Variants of a minibinder against a DUF4180 protein

The target is a DUF4180 domain-containing protein from Bacillota: MDYQIISSNDKKYLEIISSTTPMRSESDALELVSLCGENDTDLVMIHYAALSEDFFELKTKVAGDILQKLMNYRIKAVAVIPDEIIQKGRFRELALEMNKGPHFRMVASREEAEAWLLQ

The starting minibinder is: SPEAQAVKAEGAEYLREAIAELEAGGVTREELREMKQEMIGFLQRLDAIEPSRPVDFFLHVLQGMLENGDIKDPEDEAEPLLFAADMMLNGFTQ

This is the structural model for those sequences.
């Protein structure tokens, strides 16, 4: 994973920029959990380039597997996803409801993602 | 806790039936509403016994789906609800 650590307002988070093997399994989520532990944070920003295309296809169950693992390990995560992708079909409906909760969001703006993550 | 595990076992059996019904298709608006309400019921029982982040997440998602379900086309809700049910089942059986 191509990542960096961002420090702001006495908090830090792991920013996942991209991956040569985009995230597609709970094993990849566990790698992310391990990186969080190594850097003493439970806050994560994930960029679109780090996620497999299968993440956005509900029938693959990739998103569910990843998100459930992150929740089980108490990770608060936000994904920075192009609006065109967020608004696609039935994925949009699920995204709207997930964005109402405190554990995970998908937004189009890095600035919005950071603001939510650091609240 | 044995109490939470009993609720999860009961919930898992319900979820398997709901998933099968959703996969078969043709579920009515009233059936979708009933499924959401039943799923919320299991989550509320778990929350009272043993709160957890996954339970809180599913409650937020399902309560939102219930609030907006009357406005939406039933076909547009079946797939997201199937996704939520599958995630819940996996969580209840882990």
């Amino acid at each position: 994973m191509d990542y960096q650590i961002i420090s702001s307002n006495d908090k830090k988070y792991l920013e996942i920029i991209s991956s040569t093997t985009p995230m597609r399994s709970e094993s990849d989520a566990l790698e992310l959990v391990s990186l969080c532990g190594e850097n003493d944070t439970d806050l994560v920003m994930i960029h679109y380039a780090a996620l497999s295309e299968d993440f956005f296809e509900l029938k693959t169950k990739v998103a569910g597997d990843i998100l459930q693992k992150l929740m089980n390990y108490r990770i608060k995560a936000v994904a920075v996803i192009p609006d065109e992708i967020i608004q696609k079909g039935r994925f949009r409906e699920l995204a709207l409801e997930m964005n109402k909760g405190p554990h995970f969001r998908m937004v189009a703006s890095r600035e919005e993602a950071e603001a939510w993550l650091l609240q | 806790s044995p109490e939470a595990q009993a609720v999860k076992a009961e919930g898992a059996e319900y979820l398997r039936e709901a998933i099968a019904e959703l996969e078969a298709g043709g579920v009515t608006r009233e059936e979708l509403r009933e499924m959401k309400q039943e799923m919320i019921g299991f989550l509320q029982r778990l929350d009272a016994i043993e709160p957890s982040r996954p339970v809180d997440f599913f409650l937020h998602v399902l309560q939102g789906m219930l609030e907006n379900g009357d406005i939406k086309d039933p076909e547009d809700e079946a797939e997201p609800l199937l996704f939520a049910a599958d995630m819940m089942l996996n969580g209840f059986t882990q």

All structures and outcomes here are computed, and none has been measured experimentally.

What happens on mutating the binder's proline 54 to alanine and histidine 60 to aspartate? The design is predicted to bind worse, so the start remains the running best. Pro54 grazes the target's Met71 and Asn72, while His60 rests on its loop at Gly101 and Pro102. The variant has no reliable modelled placement, leaving the cause open.

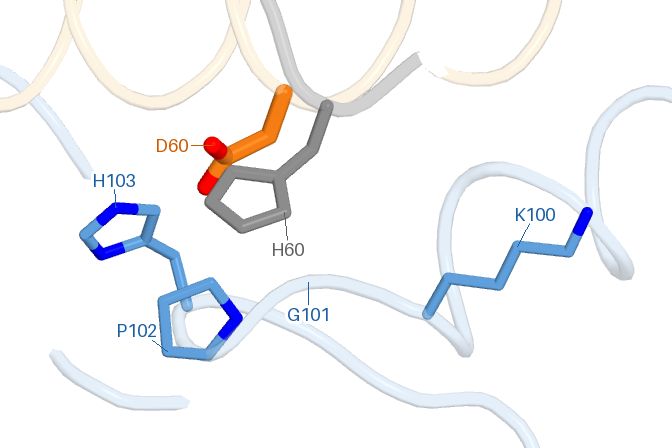
Histidine 60 to aspartate, with the old side chain gray, the new one orange and target residues Lys100 to His103 blue. Here and below, any dashes link polar atoms that lie close in one sampled model; the text goes by what most predictions agree on, which may be fewer bonds.

How about proline 80 to leucine with glycine 91 to glutamine? This pair is predicted to bind better and is carried forward. Pro80 lies against the target's Arg90, whereas Leu80 reaches its Glu93 and Leu94. Gly91 hardly meets the target, but Gln91 hydrogen bonds to its Gln68 and Asn72. Either the nonpolar packing or the new polar bonds could explain the gain.

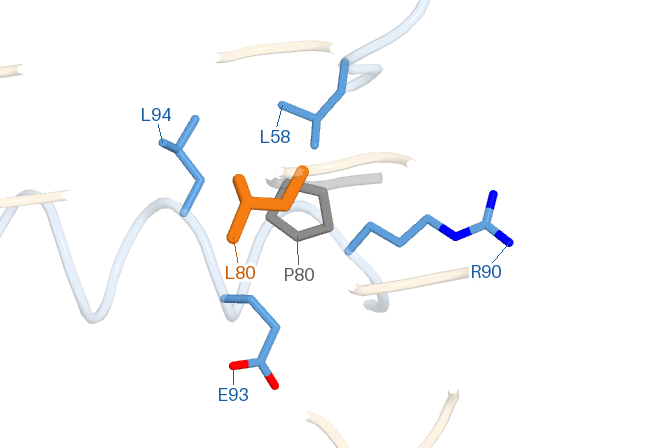
Proline 80 to leucine, with target Arg90, Glu93 and Leu94.

What does valine 61 to phenylalanine do? The variant is predicted to bind far better and becomes the running best. From the binder's third helix, Val61 touches only the target's Glu97, while Phe61 also reaches its Leu94 and Met98. The larger ring probably covers a hydrophobic patch that valine leaves open. Nearby, the binder's Phe57 gains contact with target His103 and Phe104.

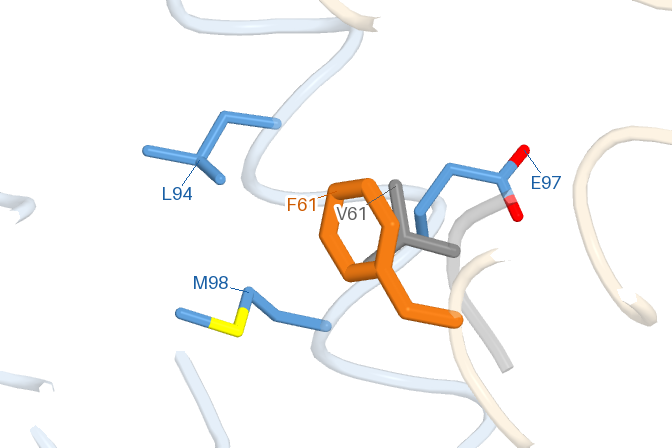
Valine 61 to phenylalanine, with target Leu94, Glu97 and Met98.

What follows from phenylalanine 57 to isoleucine plus glutamate 79 to lysine? Predicted binding is far worse, and both are discarded. Phe57 sits against the target's Met71, Met98, His103 and Phe104, and Glu79 forms a salt bridge with its Arg90. No dependable complex emerges, but losing the ring and placing a positive charge near arginine are both plausible costs.

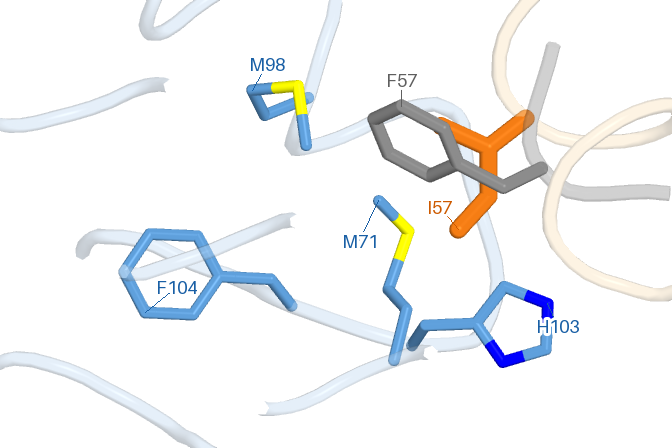
Phenylalanine 57 to isoleucine, with target Met71, His103 and Phe104.

How does phenylalanine 61 to lysine fare alongside glutamine 91 to tyrosine? It is predicted to bind far worse than the running best. The variant cannot be placed with confidence. Lysine presumably suits the target's Leu94 and Met98 poorly, and tyrosine may not reproduce the hydrogen bonds to its Gln68 and Asn72.

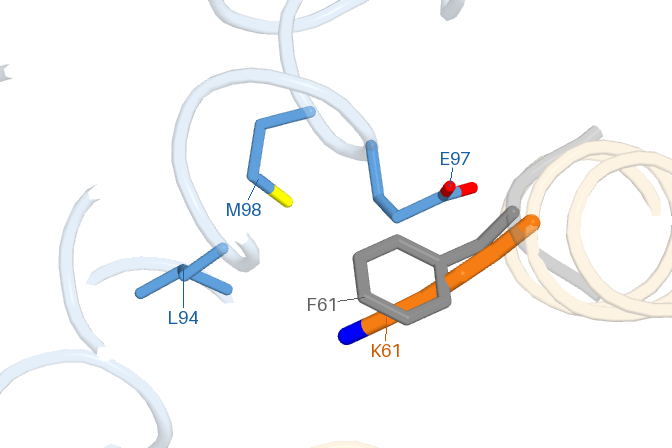
Phenylalanine 61 to lysine, with target Leu94, Glu97 and Met98.

And arginine 53 to valine with asparagine 68 to glutamate? Predicted to bind better, this design takes over as the running best. Val53 keeps arginine's contacts with the target's Met71, Arg74 and His103 without bringing a positive charge near Arg74. In the binder's loop, Glu68 gives up asparagine's hydrogen bond to target Glu97. Relief of repulsion may help, though the trial does not separate the mutations.

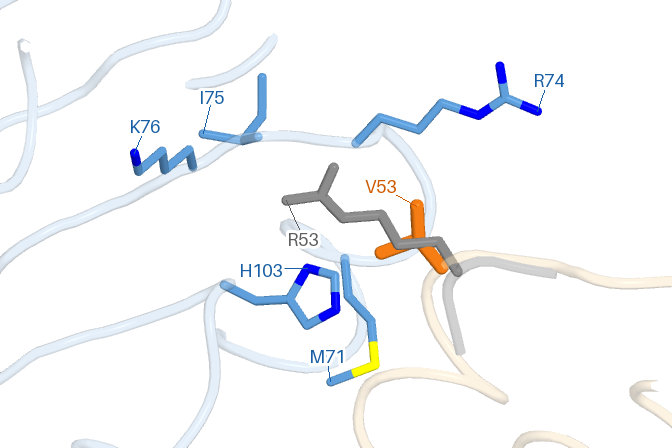
Arginine 53 to valine, with target Met71, Arg74 and His103.

What comes of phenylalanine 61 to tyrosine and glutamate 75 to tryptophan? The pair is predicted to bind far worse and is dropped. Tyr61 holds on to the target's Leu94 and Glu97 but loses Met98. Trp75 leans on target Arg90, which Glu75 only brushes. A hydroxyl may be unwelcome on the hydrophobic patch, although the bulky tryptophan could also be responsible.

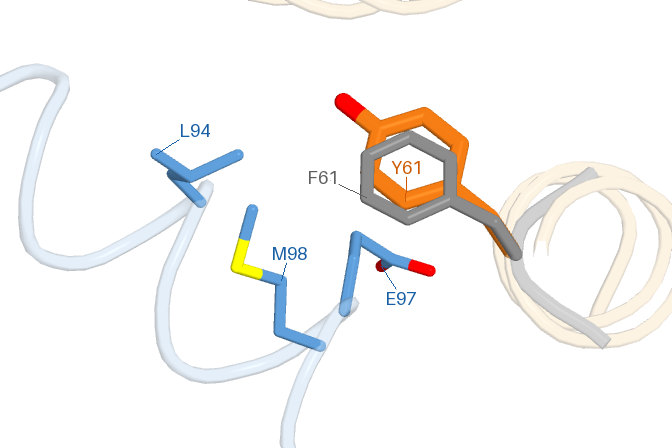
Phenylalanine 61 to tyrosine, with target Leu94, Glu97 and Met98.

What is the effect of glutamate 67 to tryptophan? Predicted binding is about the same, so the running best stands. Neither side chain at this loop position makes lasting contact with the target, so the large ring seems to have nothing to grip.

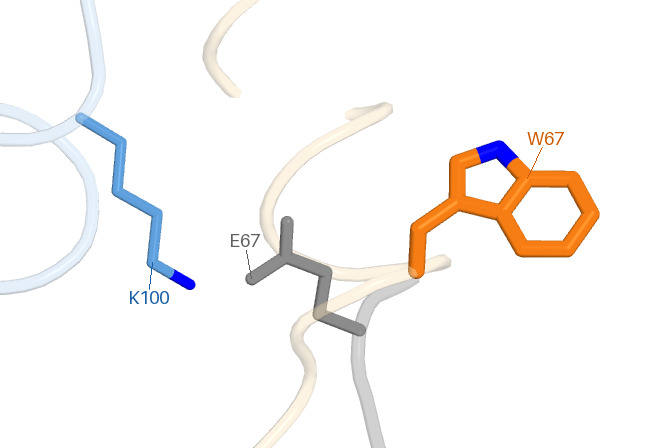
Glutamate 67 to tryptophan, with target Lys100.

How does phenylalanine 61 to aspartate compare? It is predicted to bind far worse, and Phe61 stays. Packing against the target's Leu94, Glu97 and Met98 gives way to a negative charge close to Glu97. This lone mutation shows that the position matters, probably through both lost hydrophobic contact and charge repulsion.

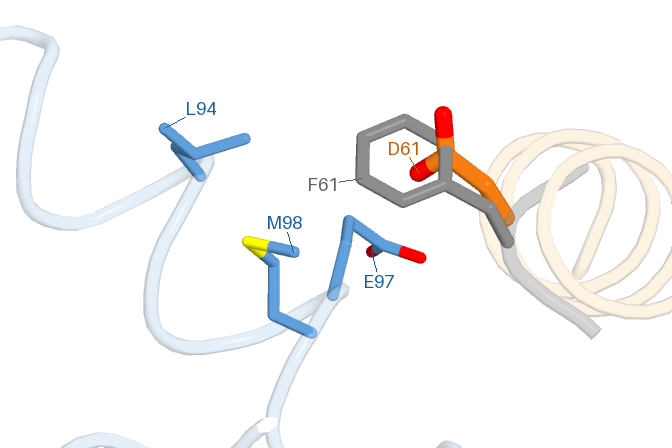
Phenylalanine 61 to aspartate, with target Leu94, Glu97 and Met98.

What about phenylalanine 61 to glutamine with glutamine 91 to asparagine? The prediction is far worse binding, and neither is kept. There is no trustworthy structure to inspect. Glutamine lacks the ring that covers the target's Leu94 and Met98, and the shorter asparagine may fall short of its Gln68 and Asn72.

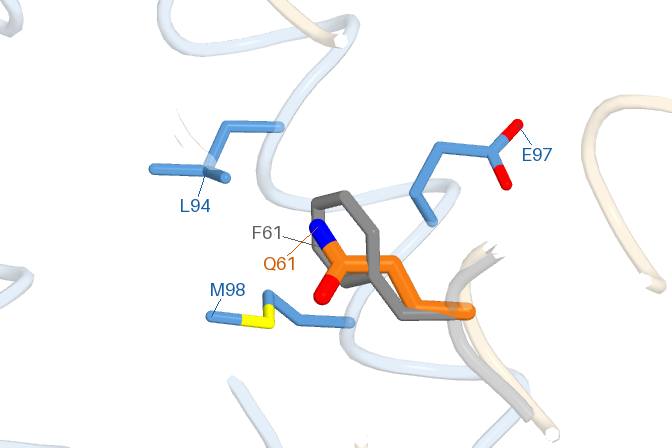
Phenylalanine 61 to glutamine, with target Leu94, Glu97 and Met98.

Where do isoleucine 71 to lysine and aspartate 76 to tyrosine lead? They leave predicted binding roughly unchanged and are not adopted. Lys71 loses isoleucine's contact with target Glu93. Tyr76 trades a salt bridge with target Arg90 for a hydrogen bond and also touches Glu93, while the binder's Lys72 gains salt bridges to target Glu93 and Glu97. Gains and losses may cancel.

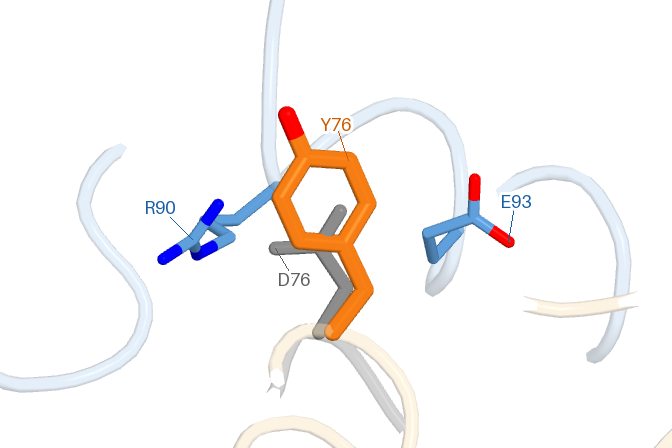
Aspartate 76 to tyrosine, with target Arg90 and Glu93.

What does aspartate 70 to histidine bring? The design is predicted to bind about as well as the running best, which stays. Asp70 has no stable partner on the target, whereas His70 hydrogen bonds to its Glu97. A bond from a loop may be worth little when water can supply a similar one.

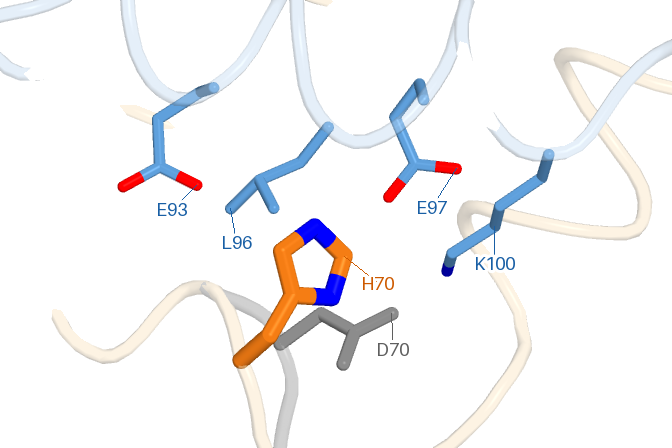
Aspartate 70 to histidine, with target Glu93, Glu97 and Lys100.

How does proline 54 to alanine do alone? Predicted binding holds level, and proline is retained. Both residues sit against the target's Met71, so a small nonpolar group appears sufficient. This casts suspicion on histidine 60 to aspartate in the first trial, although the surrounding design has since changed.

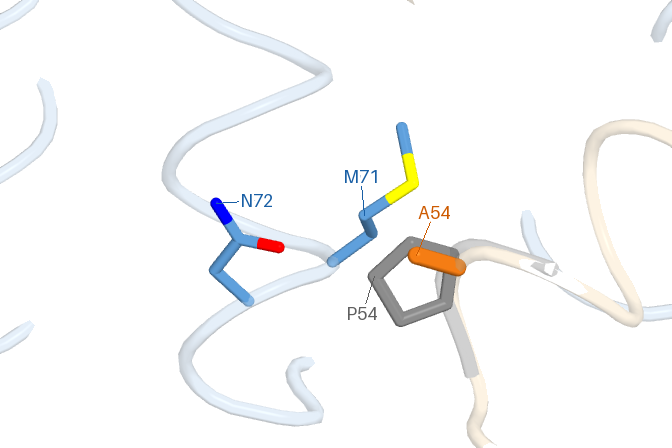
Proline 54 to alanine, with target Met71 and Asn72.

And valine 53 to asparagine? There is no real change in predicted binding, so Val53 remains. Valine touches the target's Met71, Arg74 and His103, while asparagine keeps the Arg74 contact and hydrogen bonds to the Met71 backbone. Their similar showing suggests that being uncharged matters more here than being hydrophobic.

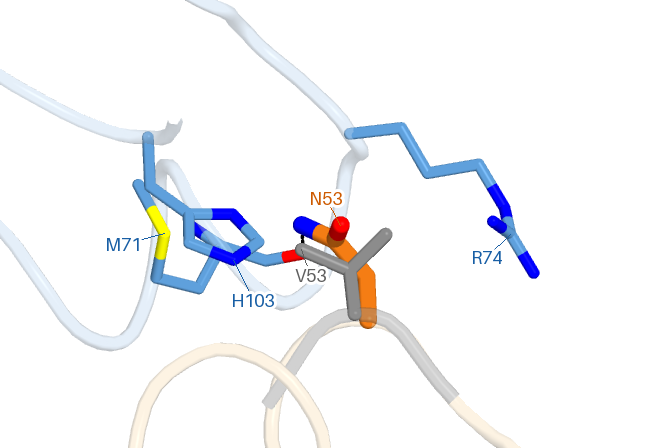
Valine 53 to asparagine, with target Met71, Arg74 and His103.

What happens with glutamate 67 to aspartate? It is predicted to bind much the same and is set aside. Glu67 has no persistent target contact, and Asp67, with the same charge, merely skims the target's Lys100.

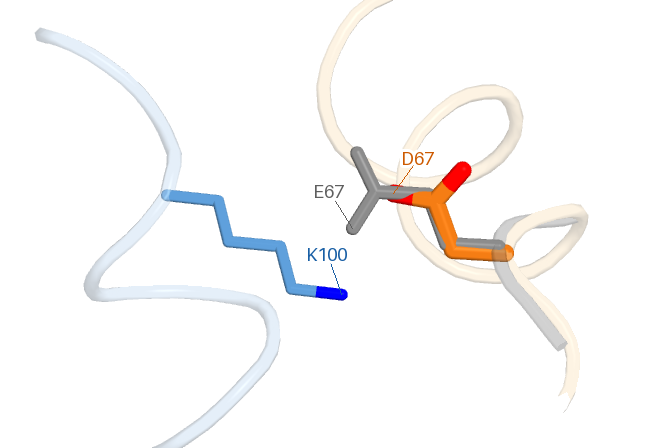
Glutamate 67 to aspartate, with target Lys100.

How do phenylalanine 57 to proline and phenylalanine 83 to isoleucine fare? Together they are predicted to bind far worse, so both rings stay. Pro57 keeps target His103 but loses Met71 and Phe104. On the fourth helix, Ile83 keeps target Leu58 but loses Ala63, Gly64 and Leu94. Either loss of packing could be costly, and proline may also distort the third helix.

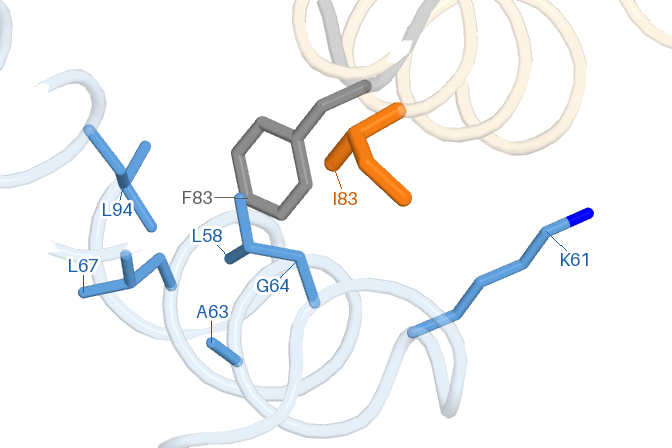
Phenylalanine 83 to isoleucine, with target Leu58, Ala63, Gly64 and Leu94.

What if aspartate 56 to tyrosine accompanies aspartate 70 to histidine? Binding is predicted to be far worse, and the pair is rejected. Asp56 hydrogen bonds to the target's His103, whereas Tyr56 lies on its Pro102, and the binder's Phe57 loses target His103 and Phe104. His70 makes only glancing contacts. Since that mutation is neutral alone, the tyrosine is the likelier cause.

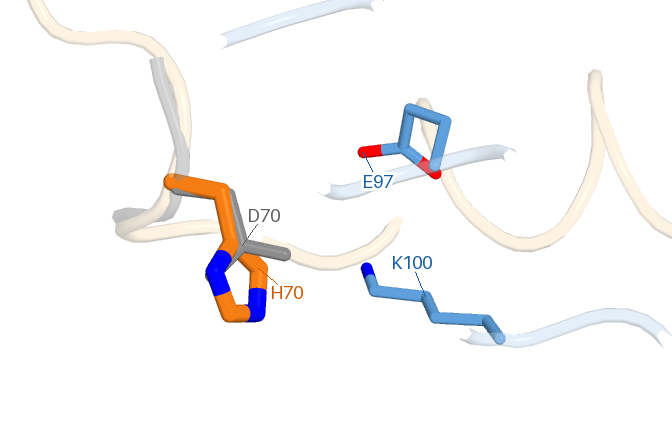
Aspartate 70 to histidine, with target Glu97 and Lys100.

What does glutamate 67 to arginine do? Predicted binding is essentially unchanged, as is the running best. Arginine, like glutamate, finds no regular partner on the target, which probably explains why reversing the charge matters so little.

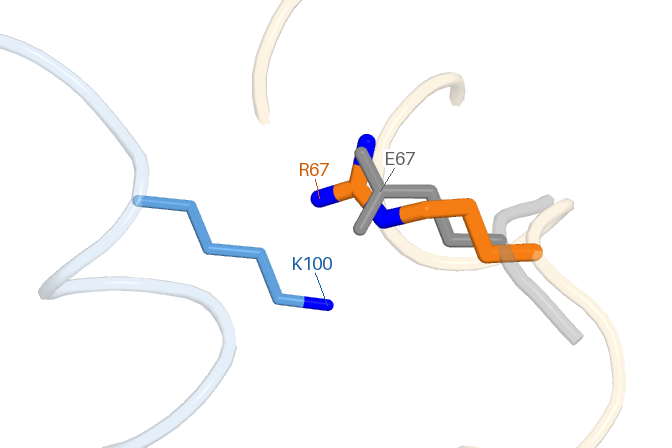
Glutamate 67 to arginine, with target Lys100.

How about aspartate 86 to threonine? The variant is predicted to bind about equally well and is not carried forward. Asp86 forms a salt bridge with the target's Lys61, which Thr86 scarcely reaches. That bridge appears dispensable.

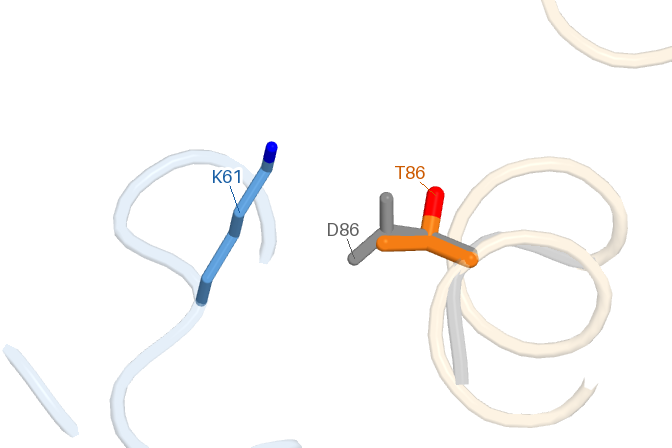
Aspartate 86 to threonine, with target Lys61.

The best design overall is predicted to bind far better than the start, with a confidently modelled interface. It combines arginine 53 to valine, valine 61 to phenylalanine, asparagine 68 to glutamate, proline 80 to leucine and glycine 91 to glutamine: SPEAQAVKAEGAEYLREAIAELEAGGVTREELREMKQEMIGFLQRLDAIEPSVPVDFFLHFLQGMLEEGDIKDPEDEAELLLFAADMMLNQFTQ

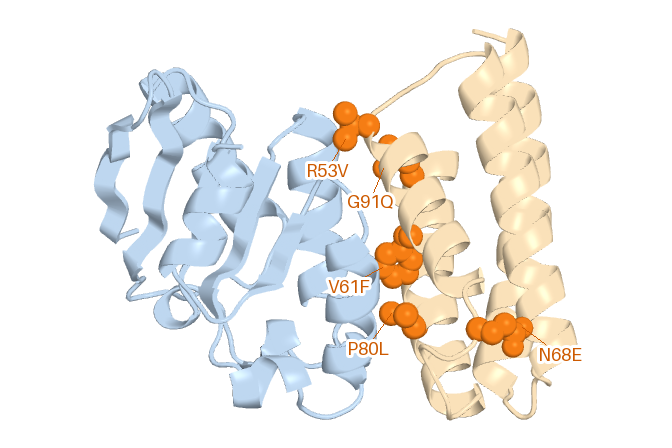
The final complex, with the target pale blue, the binder pale orange and side chains that differ from the start as orange spheres.

The predictions favor a binder whose third and fourth helices cover the target's nonpolar surface with aromatic rings. The clearest case is Phe61 against target Leu94 and Met98. Phe57 near target Met71 and Phe104, and Phe83 near target Leu58 and Leu94, also look important, though they are replaced only in paired mutations.

Around this core, paired mutations support a nonpolar Leu80, a Gln91 long enough to hydrogen bond with target Gln68 and Asn72, and an uncharged residue at 53 beside target Arg74. They also favor keeping Asp56 and His60 on the target's loop around Pro102 and His103, and an acidic Glu79 beside its Arg90. Binder positions 54, 67, 70 and 86 tolerate the single mutations tried. The changes to avoid are small, polar or charged residues at 61 and, less certainly, removing the rings at 57 and 83, adding bulk at 56 or placing a positive charge at 79.